# Designing a minibinder against 3-dehydroquinate dehydratase

Charged side chains are costly to bury: each gives up water and needs a well-placed partner in return. This is the problem posed by a site on 3-dehydroquinate dehydratase from a Marinimicrobia bacterium, where a helix, a strand and nearby loops mix acidic, basic and nonpolar groups. Every structure and outcome described here is a model's prediction, not a laboratory measurement.

Target sequence: MKILVLQGPNINLIGVQSAKVGERVTLDKINKGLRSHVHSINLAIQLRFLQTHKAEKAVSFIQRNRKKVQGIIFAPVSWGRYEYSILDALQLSNLPSVQVLLNENYGSLNESDSIYTSVCNATVTGHPFEAFNNAFDTLLKHIS

Starting binder, 63 residues: HNETPKEYLMRRVREIILDEFRLASPAKIDELIARAERYIEGMSDEEVEEAGYTPYNIIEAVD

This is the structural model for those sequences.
Amino acid sequence: MKILVLQGPNINLIGVQSAKVGERVTLDKINKGLRSHVHSINLAIQLRFLQTHKAEKAVSFIQRNRKKVQGIIFAPVSWGRYEYSILDALQLSNLPSVQVLLNENYGSLNESDSIYTSVCNATVTGHPFEAFNNAFDTLLKHIS
Amino acid sequence: HNETPKEYLMRRVREIILDEFRLASPAKIDELIARAERYIEGMSDEEVEEAGYTPYNIIEAVD
Repeated sequence: MKILVLQGPNINLIGVQSAKVGERVTLDKINKGLRSHVHSINLAIQLRFLQTHKAEKAVSFIQRNRKKVQGIIFAPVSWGRYEYSILDALQLSNLPSVQVLLNENYGSLNESDSIYTSVCNATVTGHPFEAFNNAFDTLLKHIS
Repeated sequence: HNETPKEYLMRRVREIILDEFRLASPAKIDELIARAERYIEGMSDEEVEEAGYTPYNIIEAVD
């Protein structure tokens, strides 16, 4: 089983936001924590990560992998307000999908304001260390 | 920690390759590590600093 993890603009600098609230969250720690969580469930599950600010890279990542993977965890960040090219790529992929929205300390996008909420199988909101783990658990429910 | 940014990036990428491709042949793993070394060696200091925030992206570049 292989799962895509797509992470949108500026989340690579989440450590700057984290420092402002007295925390030590980094994107590398988020990704390491998600892999550890997934391995605790099934060591054979592979994750493939991409973080980018370029929508065309995100579209290509979905397109080239859509027949090779079983689902996608998607943290759109600001893309949830405006990036319809990724919306189309997700719909065309037919992949089981879970959207991740970050809590108020790390994000400002509400579930109702994201263009992706109606096309993803579910949305998980929370702290970055927990939200990605919960998104994986939710995604498994949608993979048959 | 007296590790340079390039040394940090290469160490993290090696850890990720060994874990992600743990079921691959030793030859495949060695090939990916060599590709990653060449890719990181060619980076500017600015590119290395940027990549250090998300070393998982390097796997996408070399696989």

The binder's first helix sets Arg12 against target Asp28, and Asp19 and Glu20 against target Arg35. Its fourth helix runs along the target strand that carries Arg48, Phe49 and Gln51. Each design applies swaps to the working design, the best so far, and is compared with it.

## 1. Arg12 to Phe, Glu20 to His

With Arg12 to Phe and Glu20 to His, engagement with the target likely fades. Both original residues, in the first helix, form salt bridges: Arg12 with target Asp28, Glu20 with target Arg35. Neither replacement keeps the charge, a plausible cause, although the variant has no reliable pose to inspect.

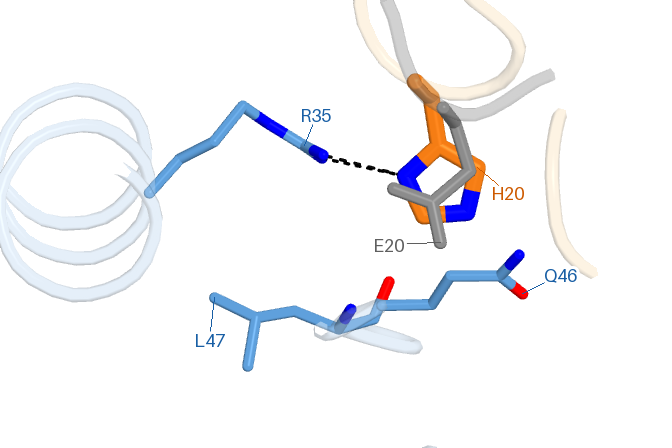
Glu20 to His beside target Arg35, Gln46 and Leu47, with the old side chain gray, the new one orange and target residues blue. Dashes in these pictures mark polar contacts in a single prediction; the text counts only contacts that most of the models share.

## 2. Glu20 to Pro, Phe21 to Trp

Carrying Glu20 to Pro and Phe21 to Trp, the binder is predicted to bind far less readily. Besides its salt bridge, Glu20 hydrogen-bonds to the backbone of target Leu47, while Phe21 only grazes target Arg48. Proline may distort the helix and tryptophan may crowd the site, but the uncertain placement cannot distinguish these effects.

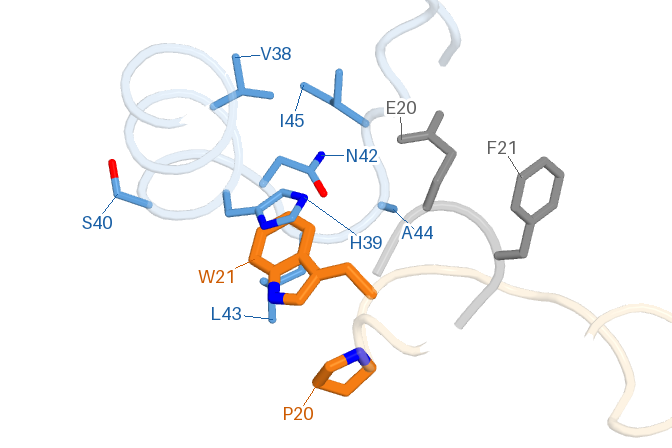
Phe21 to Trp and Glu20 to Pro, laid onto the earlier pose, near target His39, Leu43 and Ala44.

## 3. Arg12 to Tyr, Asp63 to Ile

The variant with Arg12 to Tyr and Asp63 to Ile has lower predicted affinity than the working design. Its pose is unresolved. Asp63, at the binder's tip, normally pairs with target Arg48, so both swaps remove a charged partner, and either could be responsible.

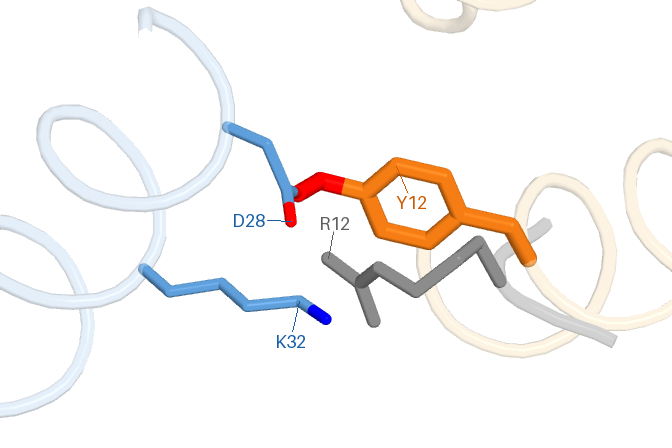
Arg12 to Tyr beside target Asp28 and Lys32.

## 4. Tyr53 to Glu

As a result of Tyr53 to Glu, computed affinity decreases. The tyrosine, in the third helix, rests against the target's loop residues Asn12 and Leu13. No dependable pose emerges, but a carboxylate is probably a poor substitute for a ring covering leucine.

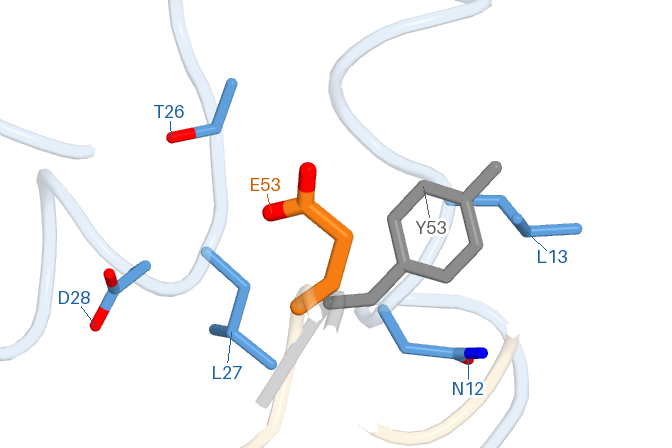
Tyr53 to Glu near target Asn12, Leu13 and Asp28.

## 5. Glu50 to Asn, Asn57 to His

Predicted affinity for Glu50 to Asn with Asn57 to His goes down sharply. Glu50, in the third helix, hydrogen-bonds to target Asn12, and Asn57, in the fourth, to the backbone of target Gln51. Such bonds depend on reach and angle, which both swaps alter. The new arrangement cannot be modelled with confidence.

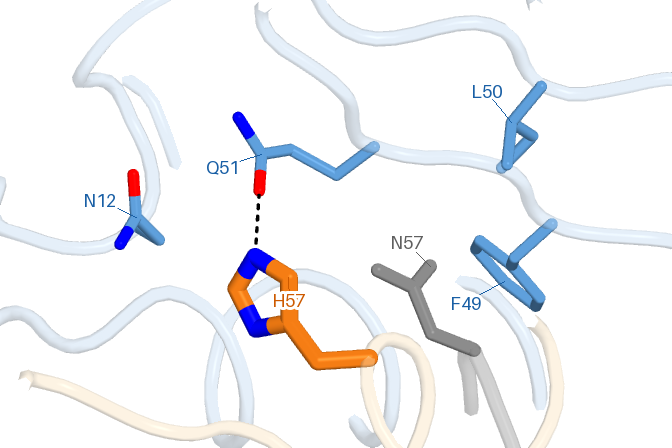
Asn57 to His beside target Phe49, Leu50 and Gln51.

## 6. Asp19 to Phe, Pro55 to Ala

With Asp19 to Phe and Pro55 to Ala, engagement likely fades severely. Asp19 forms a salt bridge with target Arg35, and Pro55, early in the fourth helix, lies against target Asp28. Without a trustworthy pose, the lost charge and the lost proline ring remain competing explanations.

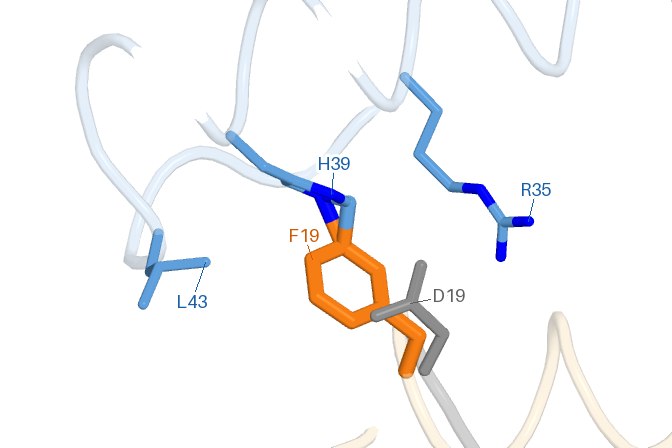
Asp19 to Phe near target Arg35, His39 and Leu43.

## 7. Arg12 to Glu, Asn57 to His

Given Arg12 to Glu and Asn57 to His, the binder is expected to bind much less readily. Its position on the target is uncertain. Reversing the charge at position 12 would confront target Asp28 with another acid, but His57 also appears in design 5, so repulsion need not be the whole story.

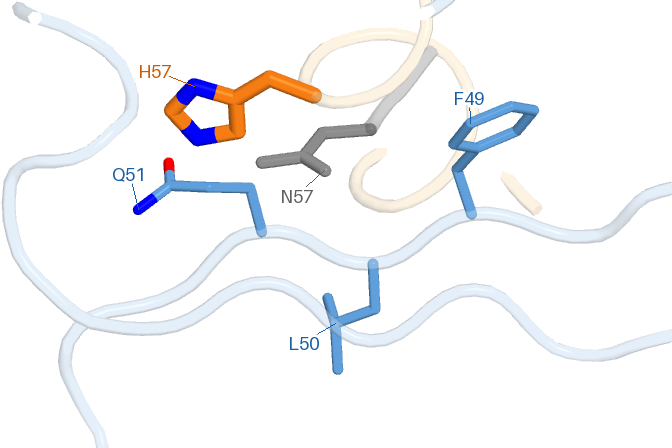
Asn57 to His alongside target Phe49, Leu50 and Gln51.

## 8. Arg12 to Leu, Tyr56 to Ile

The variant with Arg12 to Leu and Tyr56 to Ile has far lower modelled affinity. Tyr56, in the fourth helix, lies against target Asn31, Arg35 and Phe49, and Arg12 pairs with target Asp28. Both replacements are purely nonpolar, which may suit these largely polar neighbors badly, though no convincing pose confirms it.

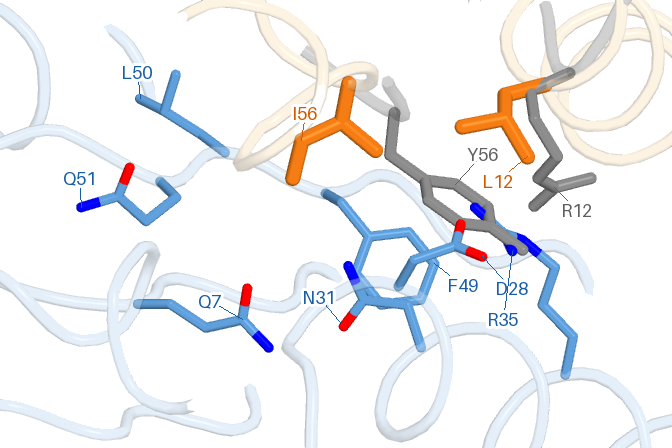
Tyr56 to Ile and Arg12 to Leu near target Asp28, Asn31, Arg35 and Phe49.

## 9. Arg12 to Asn, Asn57 to Asp

As a result of Arg12 to Asn and Asn57 to Asp, predicted affinity decreases steeply, and the pose is again unsettled. The first swap removes the charge facing target Asp28. The second keeps the shape but removes a hydrogen-bond donor, which may matter against the backbone of target Gln51.

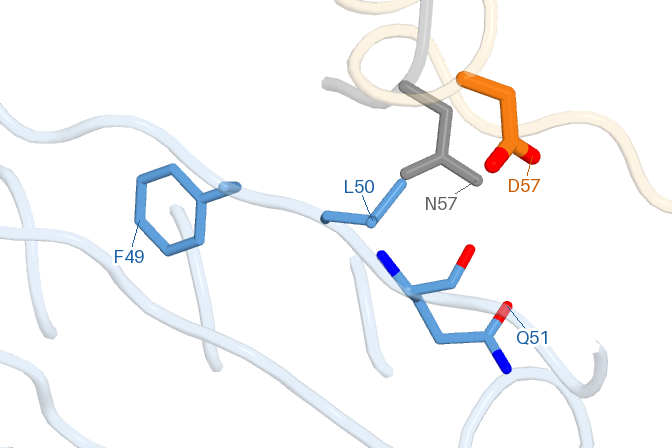
Asn57 to Asp beside target Phe49, Leu50 and Gln51.

## 10. Tyr56 to Ser

Predicted affinity for Tyr56 to Ser goes up. Serine keeps the contact with target Phe49 and hydrogen-bonds to target Arg35, against which the ring merely packed. Nearby, binder Ile16 now meets Arg35 and binder Asp19 hydrogen-bonds to target His39, although binder Arg12 comes close to the like charge of Arg35.

A small polar group seems to serve the arginine better than a bulky ring. This variant becomes the working design.

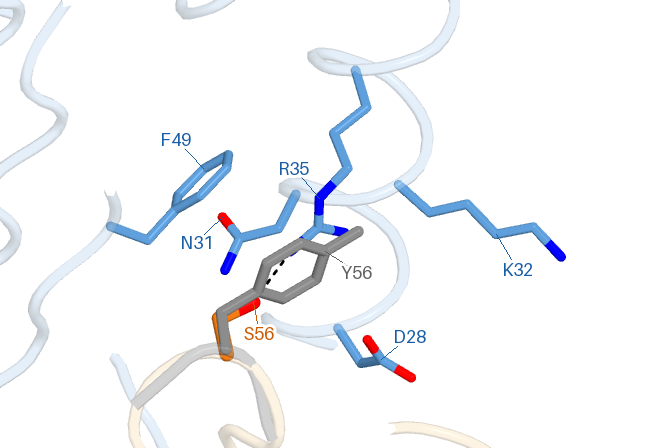
Tyr56 to Ser among target Asn31, Arg35 and Phe49.

## 11. Ile16 to Tyr, Asp19 to Ala

With Ile16 to Tyr and Asp19 to Ala, engagement likely fades drastically. These first-helix residues make the newly gained contacts with target Arg35 and His39, respectively. Tyrosine may be too large, and alanine cannot supply the hydrogen bond, but the model finds no firm placement to test either idea.

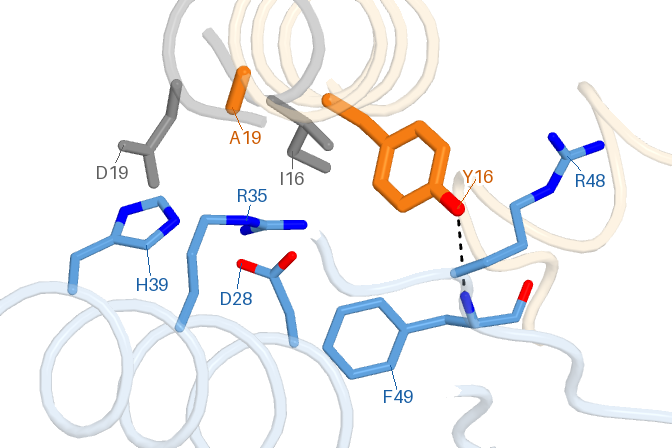
Ile16 to Tyr and Asp19 to Ala near target Arg35 and His39.

## 12. Tyr8 to Thr, Glu20 to Ala

Bearing Tyr8 to Thr and Glu20 to Ala, the binder is predicted to bind far less readily. Tyr8, in the first helix, only brushes target Asp28, whereas Glu20 lies along target Gln46 and Leu47 and bonds to the latter's backbone. That makes Glu20 the more obvious suspect, but the swaps are not separated and the pose is unreliable.

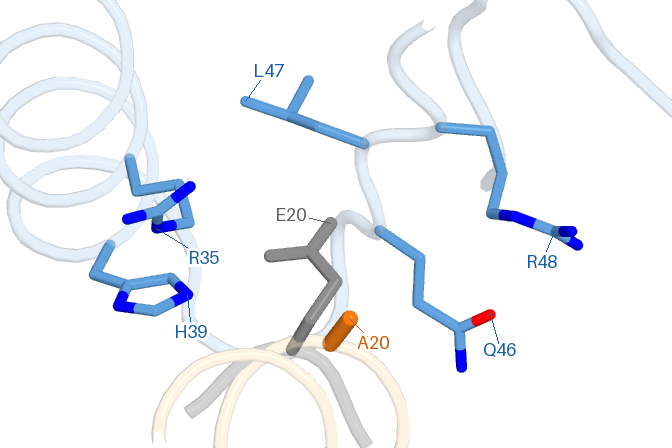
Glu20 to Ala near target Gln46, Leu47 and Arg48.

## 13. Asp19 to Glu, Ser56 to Asp

The variant with Asp19 to Glu and Ser56 to Asp has much higher predicted affinity. The longer Glu19 keeps the hydrogen bond to target His39 and packs against target His39 and Arg35. Asp56 turns serine's hydrogen bond with Arg35 into a salt bridge, adds a hydrogen bond to target Asn31 and still touches target Phe49.

Binder Arg12 no longer crowds Arg35, though Asp56 sits near the like charge of target Asp28. Better accommodation of Arg35 plausibly outweighs that cost. The swaps share the credit, and both enter the working design.

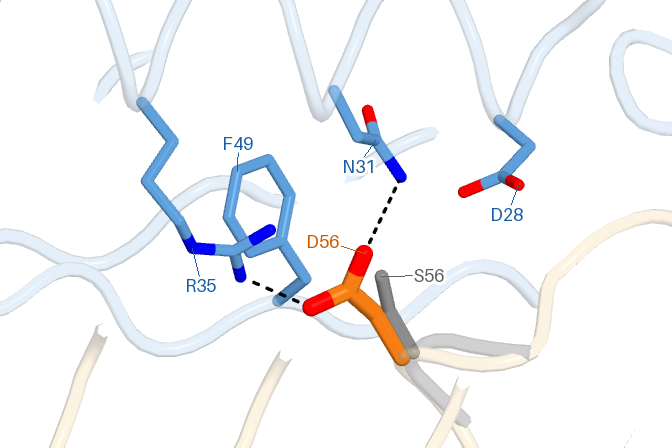
Ser56 to Asp among target Asp28, Asn31, Arg35 and Phe49.

## 14. Phe21 to Tyr

As a result of Phe21 to Tyr, computed affinity decreases greatly. Phenylalanine grazes target Gln46 and Arg48, while tyrosine finds no steady partner.

Elsewhere, hydrogen bonds appear from binder Tyr8, Glu20 and the Ala51 backbone to target Asp28, His39 and Asn12, respectively. However, binder Arg22 stops packing against target His39, and binder Tyr53 leaves target Asn12 and Leu13. The added hydroxyl seems to shift the interface in this setting, with new bonds failing to repay lost packing.

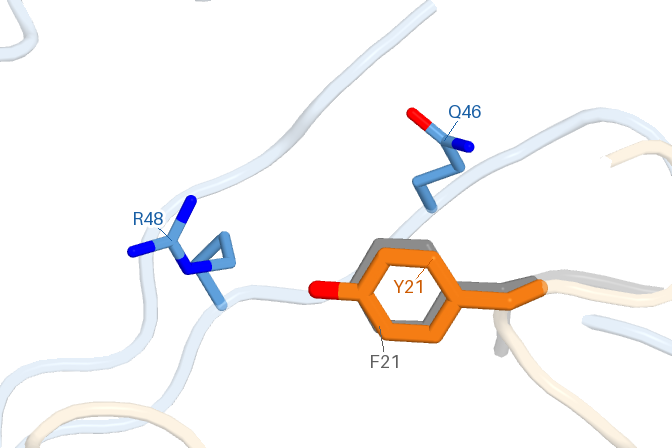
Phe21 to Tyr beside target Gln46 and Arg48.

## 15. Phe21 to Tyr, Thr54 to Ser

Predicted affinity for Phe21 to Tyr with Thr54 to Ser stays about the same. Tyr21 now hydrogen-bonds to target Arg48. In the loop before the fourth helix, Thr54 packs against target Leu27, whereas Ser54 only skims target Asn12, Leu27 and Gln51.

Only the serine distinguishes this variant from design 14, so it appears to offset the tyrosine's cost, perhaps by giving the binder room to settle. Neither swap is kept here.

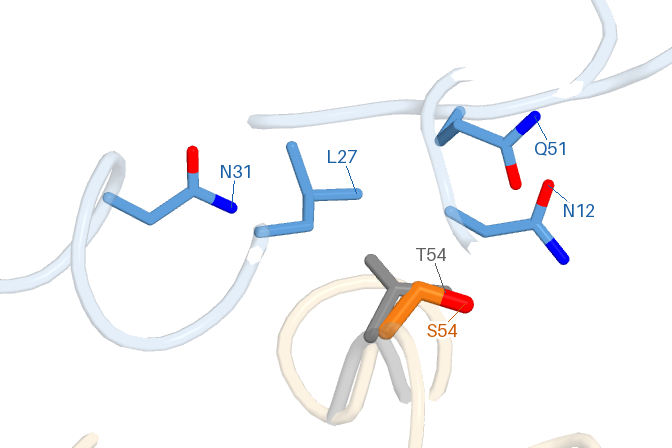
Thr54 to Ser near target Asn12, Leu27 and Gln51.

## 16. Thr54 to Ser, Glu60 to Ile

With Thr54 to Ser and Glu60 to Ile, engagement likely intensifies. Ser54 again loosens the contact with target Leu27. In the fourth helix, Ile60 gives up glutamate's salt bridges to target Arg48 and Arg64, and packs against target Arg48 and Phe61.

Meanwhile, binder Glu20 gains a salt bridge with Arg48 and contact with target Gln46, and binder Phe21 settles against Arg48. The arginine thus keeps an acidic partner while gaining nonpolar cover, which may explain the improvement. Neither swap is tested alone, and both are carried forward.

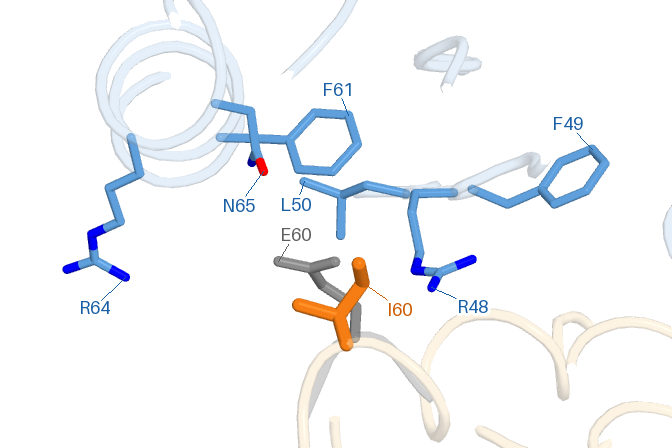
Glu60 to Ile among target Arg48, Phe61 and Arg64.

## The resulting binder

Design 16 is the best overall, with a confidently modelled interface and far higher predicted affinity than the start. It carries Asp19 to Glu, Thr54 to Ser, Tyr56 to Asp and Glu60 to Ile.

Final sequence: HNETPKEYLMRRVREIILEEFRLASPAKIDELIARAERYIEGMSDEEVEEAGYSPDNIIIAVD

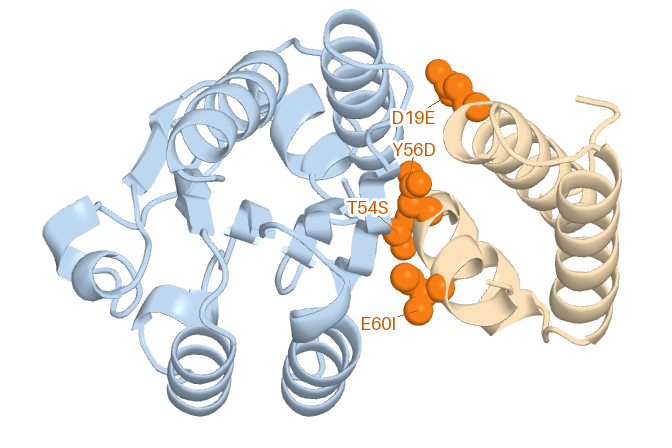
The whole final complex, with the target pale blue, the binder pale orange and side chains that differ from the start as orange spheres.

## What the target wants

The predictions favor acids around target Arg35: a short one at binder position 56, which also reaches target Asn31, and glutamates at 19 and 20. Target Arg48 appears to suit a mixed setting, with charge from binder Glu20 and Asp63 and nonpolar packing from Phe21 and Ile60.

They also favor keeping binder Arg12 opposite target Asp28, Tyr53 over target Leu13, and Asn57 against the backbone of target Gln51. Binder Arg22 and Leu23 extend the interface to target His39, Leu43 and Ala44, and a small serine fits at position 54.

Avoid an acid at binder position 53, a bulky ring at 56, and tyrosine at 21 while Thr54 remains. Every design that replaces Arg12, Glu20 or Asn57, or removes the acid at 19, is predicted to bind more weakly, although each carries a second swap that may share the blame.